Client: My target is a KTSC domain-containing protein from Lentilactobacillus senioris, possibly just one domain of it.

Target: MKLGGTQMKLIAINALNKHLKSFWKRPNDQRITLLTFKKDRSLTVVGIENTITIIETGYRHQTYSELTIAEAKHQFKHSFATEFPRSHNVYFEQYKKN

Starting nanobody: QVQLVESGGGSVQAGGSLRLSCAASGYTSSIIIMAWFRQAPGKGDERVAVIDTDTGVTNYADSVKGRFTISQDNAKNTVYLQMNSLKPEDTALYYCASGKFFSRREDADNWGQGTQVTVSS

Backbone model:
Amino acid sequence: MKLGGTQMKLIAINALNKHLKSFWKRPNDQRITLLTFKKDRSLTVVGIENTITIIETGYRHQTYSELTIAEAKHQFKHSFATEFPRSHNVYFEQYKKN
Amino acid sequence: QVQLVESGGGSVQAGGSLRLSCAASGYTSSIIIMAWFRQAPGKGDERVAVIDTDTGVTNYADSVKGRFTISQDNAKNTVYLQMNSLKPEDTALYYCASGKFFSRREDADNWGQGTQVTVSS
């Protein structure tokens, strides 16, 4: 059951940083997906039931499960630097509960 | 609209296993989350397992961790609940729900009618 992709918007890093700040405050019941401009690499962050999962698809193909907020912020910083090293803009999608 | 149909319920002795299925049809592209809930007699709804259908990320209620596994077959628009080491306390009506992100039954977009699981001692 594939969802999402058709609603992605290209946004600048400062807009992304605002969305991430909000996500870290209340991560439960949300998913953020980022794609590079070429859509060849991605980073996905899923918050469910007091844990965060980060999924890298690109230079690395790793999943980091059951992270706390602090661990997820740290891992996201490294994952973003790895997969989006020269990105000034990213495709952005967010799902959250109604 | 999305329709959800559960199957696989039945009676089993404690320690046994059952596998539930939830087949989704209709506008399934709108689904982000599928979840299994259970309702025991005289109790409220409990979300026992959840899956993000795009990413495969799962989560479980503490009461079923290590015994229940949610999985999906996206080609069939179906999610499963493998229930092992069943206990009498697992006796309930099990139903699936779908929608965007939700933790409570009333926040889900769609529900099935459910399938009864009865575990005898």

How do they sit together?

Consultant: All structures and outcomes here are computed, with no experimental check. Numbering is sequential along each chain, rather than by an antibody scheme.

The binder lies mainly against the target's strands. In CDR2, D52 and D54 form salt bridges with target R31, while T55, V57 and N59 cover target V46, I48, E49, T53 and I55. CDR1's I32 and CDR3's F101 both meet target Y95, and framework R47 pairs with target E49.

Client: Take I32→M + V50→M. I32 rests on target Y95, and V50, in CDR2, grazes target I48. In what direction, if any, would predicted binding move?

Consultant: Downward. The methionines contact Y95 and I48 respectively, but binder F101 loses I48, and contacts shift around target R31. Longer side chains may crowd their neighbours, though either substitution could be responsible. The starting design stays.

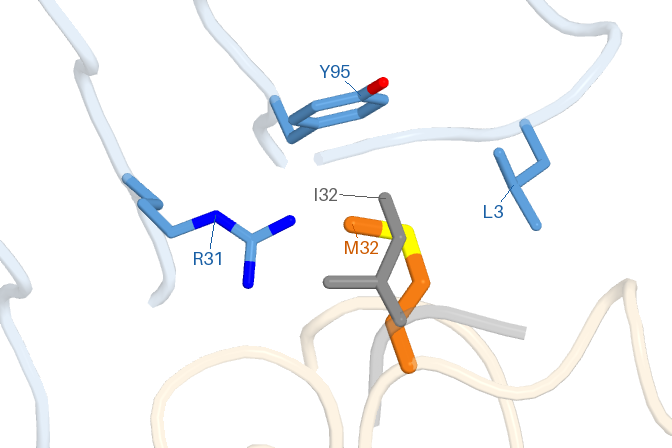
I32→M near target L3, R31 and Y95, with the old side chain gray, the new one orange and target residues blue. Only one of the repeated predictions is pictured each time, with dashes for its possible hydrogen bonds; the text follows the consensus of the predictions, so the two can differ.

Client: S30, in CDR1, has no lasting contact with the target. Is the S30→D mutant predicted to bind less well than the best design so far?

Consultant: No, comparable binding is predicted. Aspartate finds no regular partner either, which probably explains the indifference. This mutant is not kept.

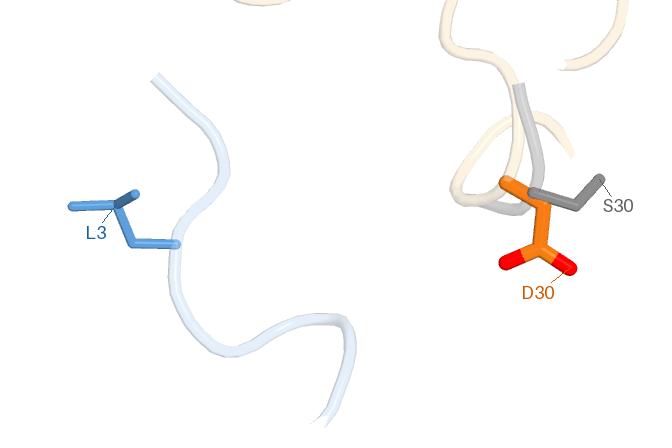
S30→D with target L3.

Client: F101 lies against target D29, Q30, R31, I48 and Y95. Assume F101→L is introduced. Is binding predicted to drop?

Consultant: Yes, steeply, and the binder can no longer be placed reliably. Leucine is still hydrophobic, so this site probably needs the breadth and flat face of an aromatic ring. F101 stays.

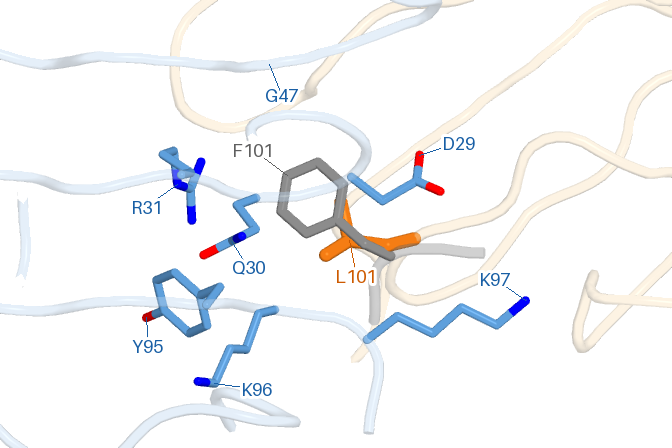
F101→L among target D29, Q30, R31, G47, Y95, K96 and K97.

Client: Consider T28→Y + V57→Q. T28, in CDR1, stays clear of the target, while V57 sits on target V46 and T53. In a word or two, what is the predicted consequence for binding?

Consultant: Sharp decline. No dependable complex emerges, and the pair is dropped. A long polar glutamine may suit valine's largely nonpolar seat poorly, but the tyrosine could also contribute.

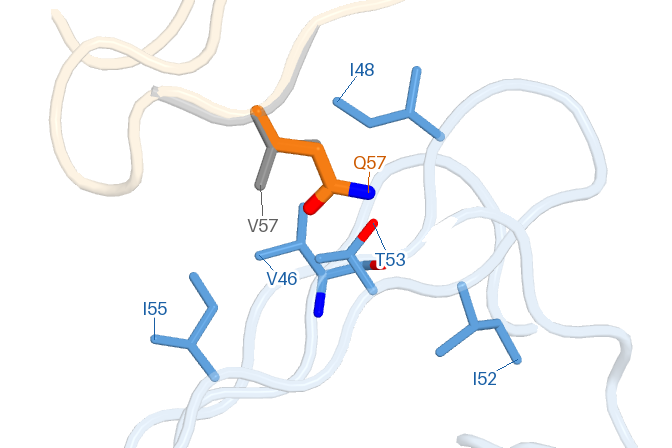
V57→Q overlaid on the earlier design's pose, near target V46, I48, I52, T53 and I55.

Client: Now S30→D + F101→Y, pairing the idle serine with the ring that spans target D29 to R31, I48 and Y95. Does that make the modelled association less stable?

Consultant: No, it becomes more stable, and this is now the best design so far. Y101 keeps target D29, Q30, R31 and Y95 and trades I48 for K96, while binder K100 settles against Y95. Since S30→D alone is neutral, tyrosine is the likely cause: it retains the ring and adds a hydroxyl suited to partly polar surroundings.

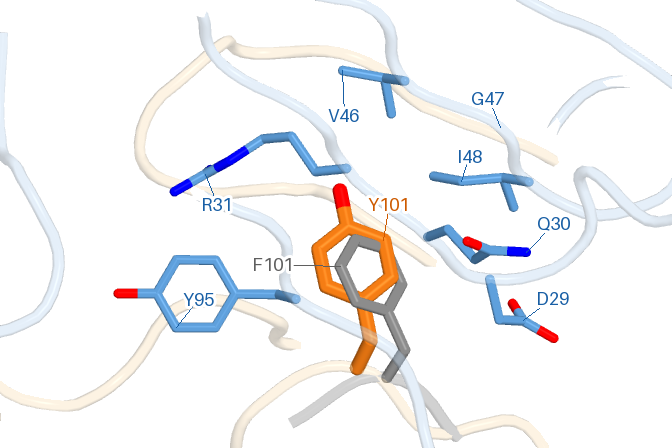
F101→Y among target D29, Q30, R31, V46, G47, I48 and Y95.

Client: S29, in CDR1, brushes target K2, and T55 leans on target I55. Briefly: S29→T + T55→I and predicted binding?

Consultant: No real effect, so neither is kept. The isoleucine still meets target I55, while T29 and binder I31 and D54 lose contacts with target K2. Those contacts seem to matter little.

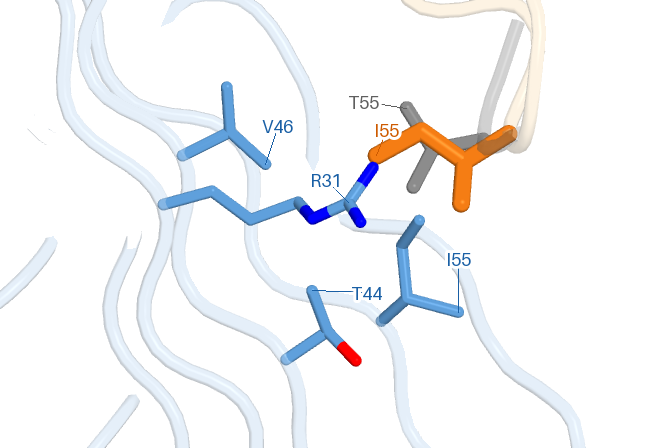
T55→I near target R31, T44, V46 and I55.

Client: Take V57→K + K100→P. V57 covers target V46 and T53, and K100, in CDR3, touches target Y95. Which way would predicted binding move?

Consultant: Far downward, with no trustworthy placement of the binder. Lysine brings charge to a largely nonpolar patch, and proline restricts the backbone just before Y101. Either might do the damage, and both are discarded.

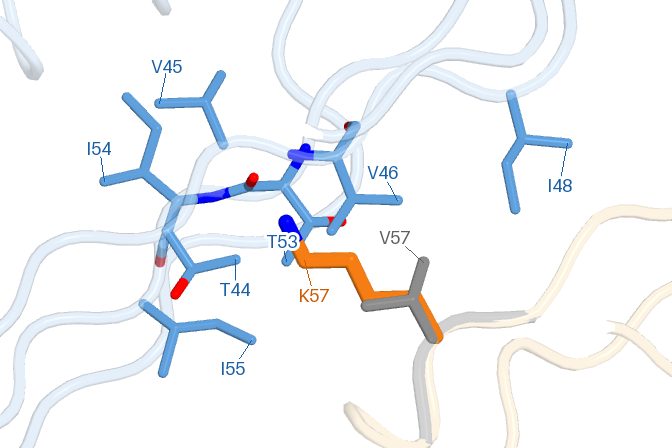
V57→K overlaid on the earlier design's pose, near target T44, V45, V46, I48, T53, I54 and I55.

Client: Back to I32, which rests on target Y95. Is weaker binding expected from I32→P?

Consultant: Yes, weaker binding is predicted, so isoleucine stays. Proline still reaches Y95, but the backbone hydrogen bond from binder I31 to target K2 disappears. That bond also goes in the neutral S29→T + T55→I mutant, so altered loop shape or a poorer fit on Y95 is more plausible.

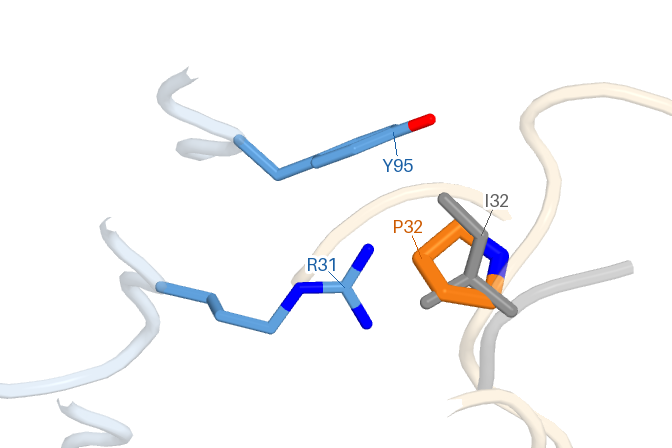
I32→P beside target R31 and Y95.

Client: V50 makes only glancing contact with target I48. With V50→K, is binding predicted to drop?

Consultant: Yes, by a lot. K50 contacts I48 and even forms a salt bridge with target D29, but binder D52 fits less closely against target R31, and binder K100 leaves Y95. As with methionine, a long side chain here may disturb its surroundings. Valine stays.

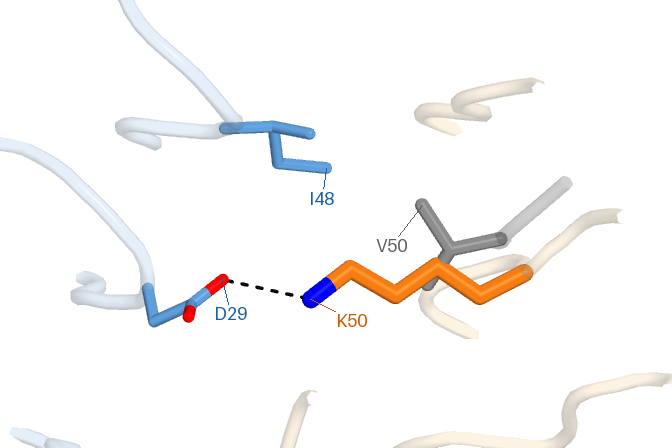
V50→K with target D29 and I48.

Client: What about T55→I alone, where threonine leans on target I55? The predicted consequence for binding?

Consultant: None. The contact with target I55 persists, with small losses at target K2 and R31. Both side chains are beta-branched, and extra hydrophobic bulk apparently adds nothing. Threonine remains.

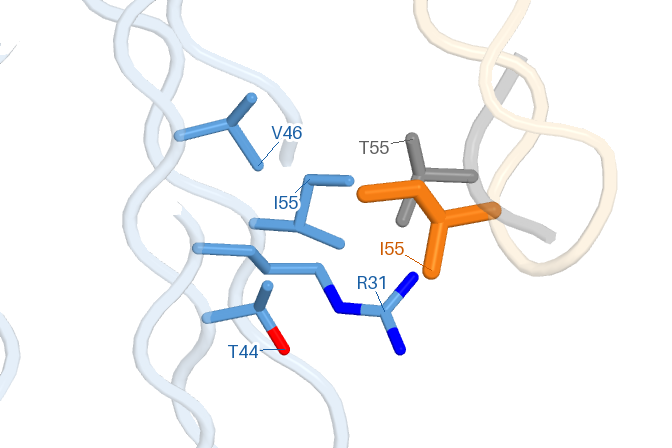
T55→I alongside target R31, T44, V46 and I55.

Client: S103, in CDR3, only skims target D29 and K97. Does S103→K make the modelled association less stable?

Consultant: No, it becomes more stable. K103 forms a salt bridge with target E49, although binder I31 and D54 lose contacts with target K2. Lysine probably helps by carrying positive charge to an acidic loop residue beyond serine's reach. This becomes the best design so far.

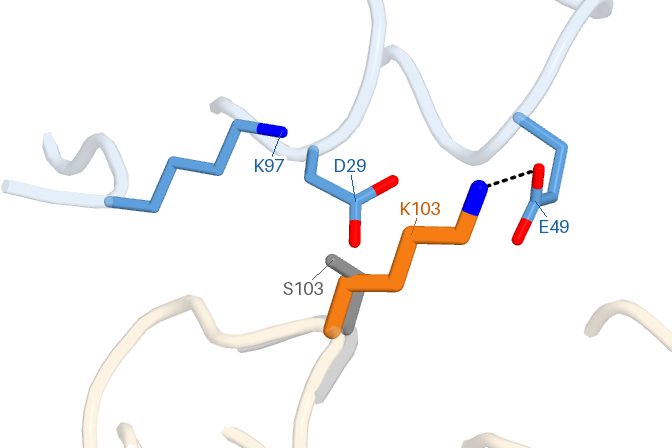
S103→K near target D29, E49 and K97.

Client: K100 lies along target Y95. Briefly: K100→I and predicted binding?

Consultant: Essentially no effect. Isoleucine also lies against Y95, suggesting that lysine's hydrocarbon stem supplies this contact and its charge is dispensable. The design keeps K100.

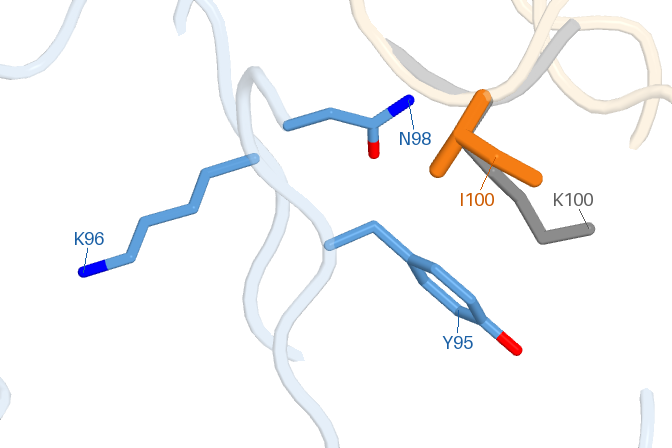
K100→I beside target Y95, K96 and N98.

Client: Suppose I32→P goes into the design carrying K103, again replacing the isoleucine on target Y95. Where would predicted binding move?

Consultant: Sharply downward. Proline keeps Y95, but binder V50 loses target I48 while Y101 picks it up, and binder T53 meets target M1. That reshuffling suggests a shifted fit, though it doesn't explain the size of the loss. I32 stays.

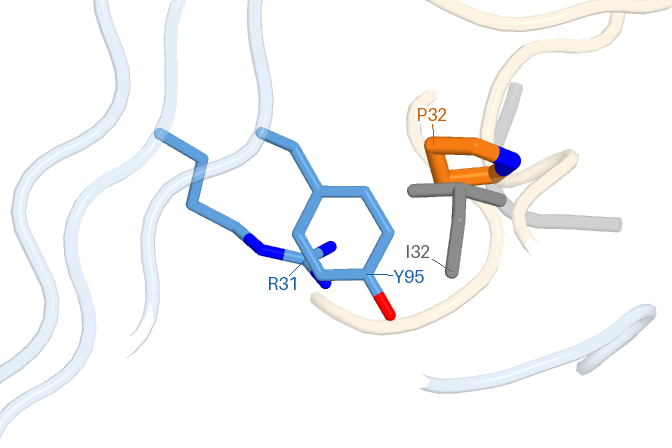
I32→P with target R31 and Y95.

Client: Consider D52→S + K100→D. D52 forms a salt bridge with target R31, and K100 touches target Y95. Is weaker binding expected?

Consultant: Yes, far weaker binding is predicted, and the binder's position becomes uncertain. Serine cannot supply the charge pairing with R31, and aspartate offers Y95 little hydrocarbon surface. Both explanations are plausible, and this mutant cannot separate them. It is set aside.

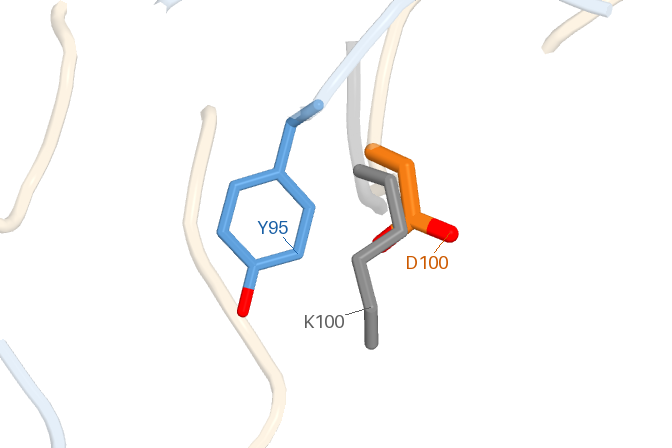
K100→D overlaid on the earlier design's pose, beside target Y95.

Client: Assume I32→Q + K103→N, changing the isoleucine on target Y95 and the lysine paired with target E49. Is binding predicted to drop?

Consultant: Yes, heavily, so neither is kept. Q32 still meets Y95, but binder K100 loses it. N103 exchanges the salt bridge for a hydrogen bond to target D29, and binder D54 gains a salt bridge with target K2. Added polarity beside Y95, the lost positive charge, or both may be responsible.

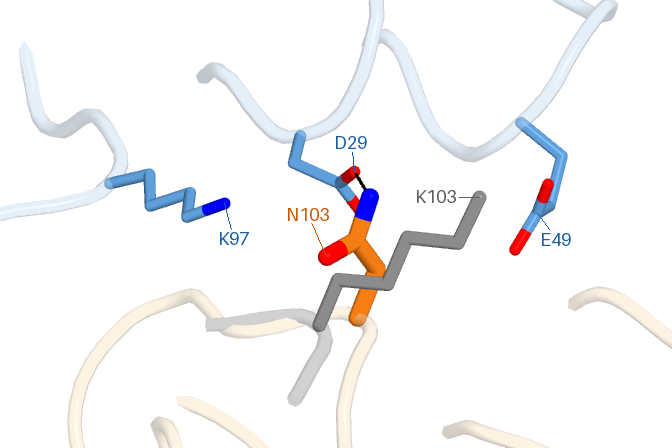
K103→N near target D29, E49 and K97.

Client: Now N59→G + F102→N. N59 contacts target I48 and E49, while F102, in CDR3, grazes target D29 and K97. The predicted consequence for binding?

Consultant: None, and the design is unchanged. G59 keeps only faint contact, N102 has no regular partner, and binder Y101 gains target I48. Even K103's salt bridge with target E49 goes, so that bridge may not be the whole of lysine's benefit.

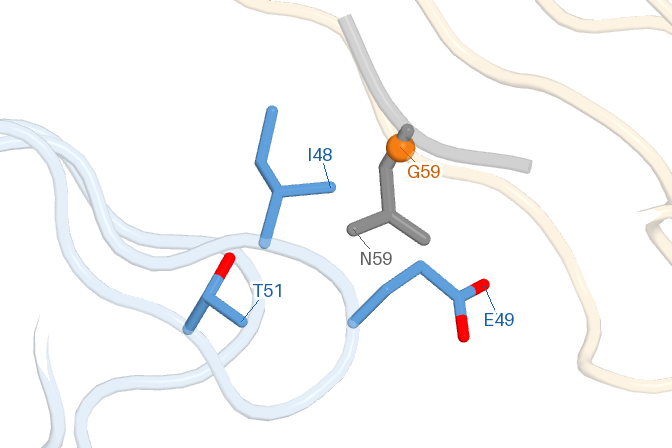
N59→G near target I48, E49 and T51.

Client: Does N59→Y, at that same spot against target I48 and E49, make the modelled association less stable?

Consultant: No, it becomes more stable, giving a new best design so far. Y59 contacts both residues, and binder K103 now nestles against E49 as well as pairing with its charge. The ring may cover I48 more fully and help seat the lysine.

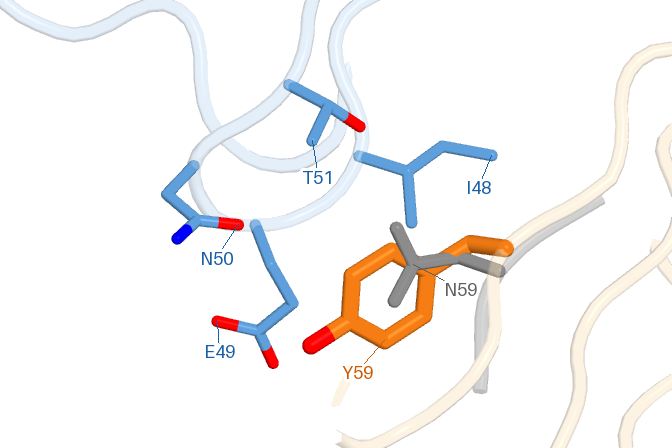
N59→Y near target I48, E49, N50 and T51.

Client: D54 forms salt bridges with target K2 and R31, and Y59 covers target I48 and E49. Briefly: D54→E + Y59→A and predicted binding?

Consultant: No clear effect, so the pair is not adopted. E54 keeps both bridges, and A59 still reaches I48 and E49, while framework K65 loses its salt bridge with target E66. Glutamate might offset the lost ring, or tyrosine may be dispensable; the contacts don't settle it.

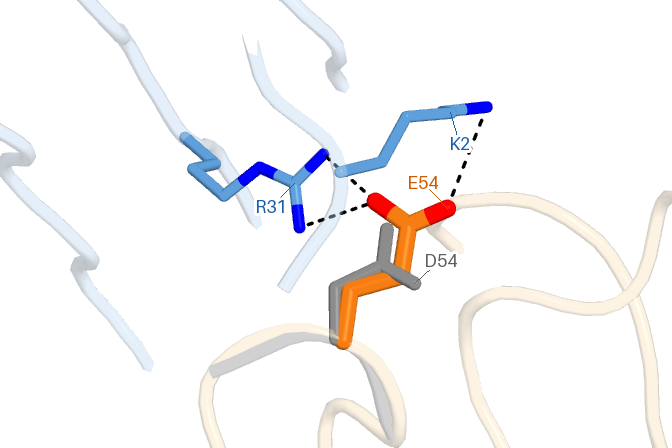
D54→E with target K2 and R31.

Client: Which design comes out best overall?

Consultant: The one carrying S30→D + N59→Y + F101→Y + S103→K. It is predicted to bind far better than the start, with a confidently modelled interface.

Final design: QVQLVESGGGSVQAGGSLRLSCAASGYTSDIIIMAWFRQAPGKGDERVAVIDTDTGVTYYADSVKGRFTISQDNAKNTVYLQMNSLKPEDTALYYCASGKYFKRREDADNWGQGTQVTVSS

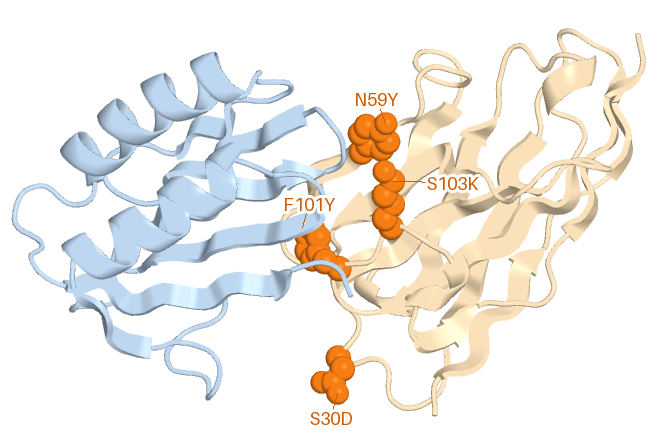
The whole final complex, with the target pale blue, the binder pale orange and side chains that differ from the start as orange spheres.

Client: What does this target want from a binder?

Consultant: The predictions favor an aromatic ring at binder position 101, preferably tyrosine, against target D29 to R31, V46, Y95 and K96. Beside it, Y95 appears to want hydrocarbon surface: isoleucine at 32, and lysine or isoleucine at 100.

They also favor complementary charges, with acidic residues at binder 52 and 54 facing target R31, and R47 and K103 facing target E49. Compact valines at binder 50 and 57 suit target I48 and V46. Tyrosine at 59 improves on asparagine, though mutants with small residues there hold level. Binder position 30 accepts serine or aspartate, and 55 threonine or isoleucine.

They argue against leucine at 101, proline at 32 and lysine at 50. Long polar residues at 57, methionine at 32 or 50, glutamine at 32, serine at 52, proline or aspartate at 100 and asparagine at 103 are also suspect, though each appears only alongside another substitution.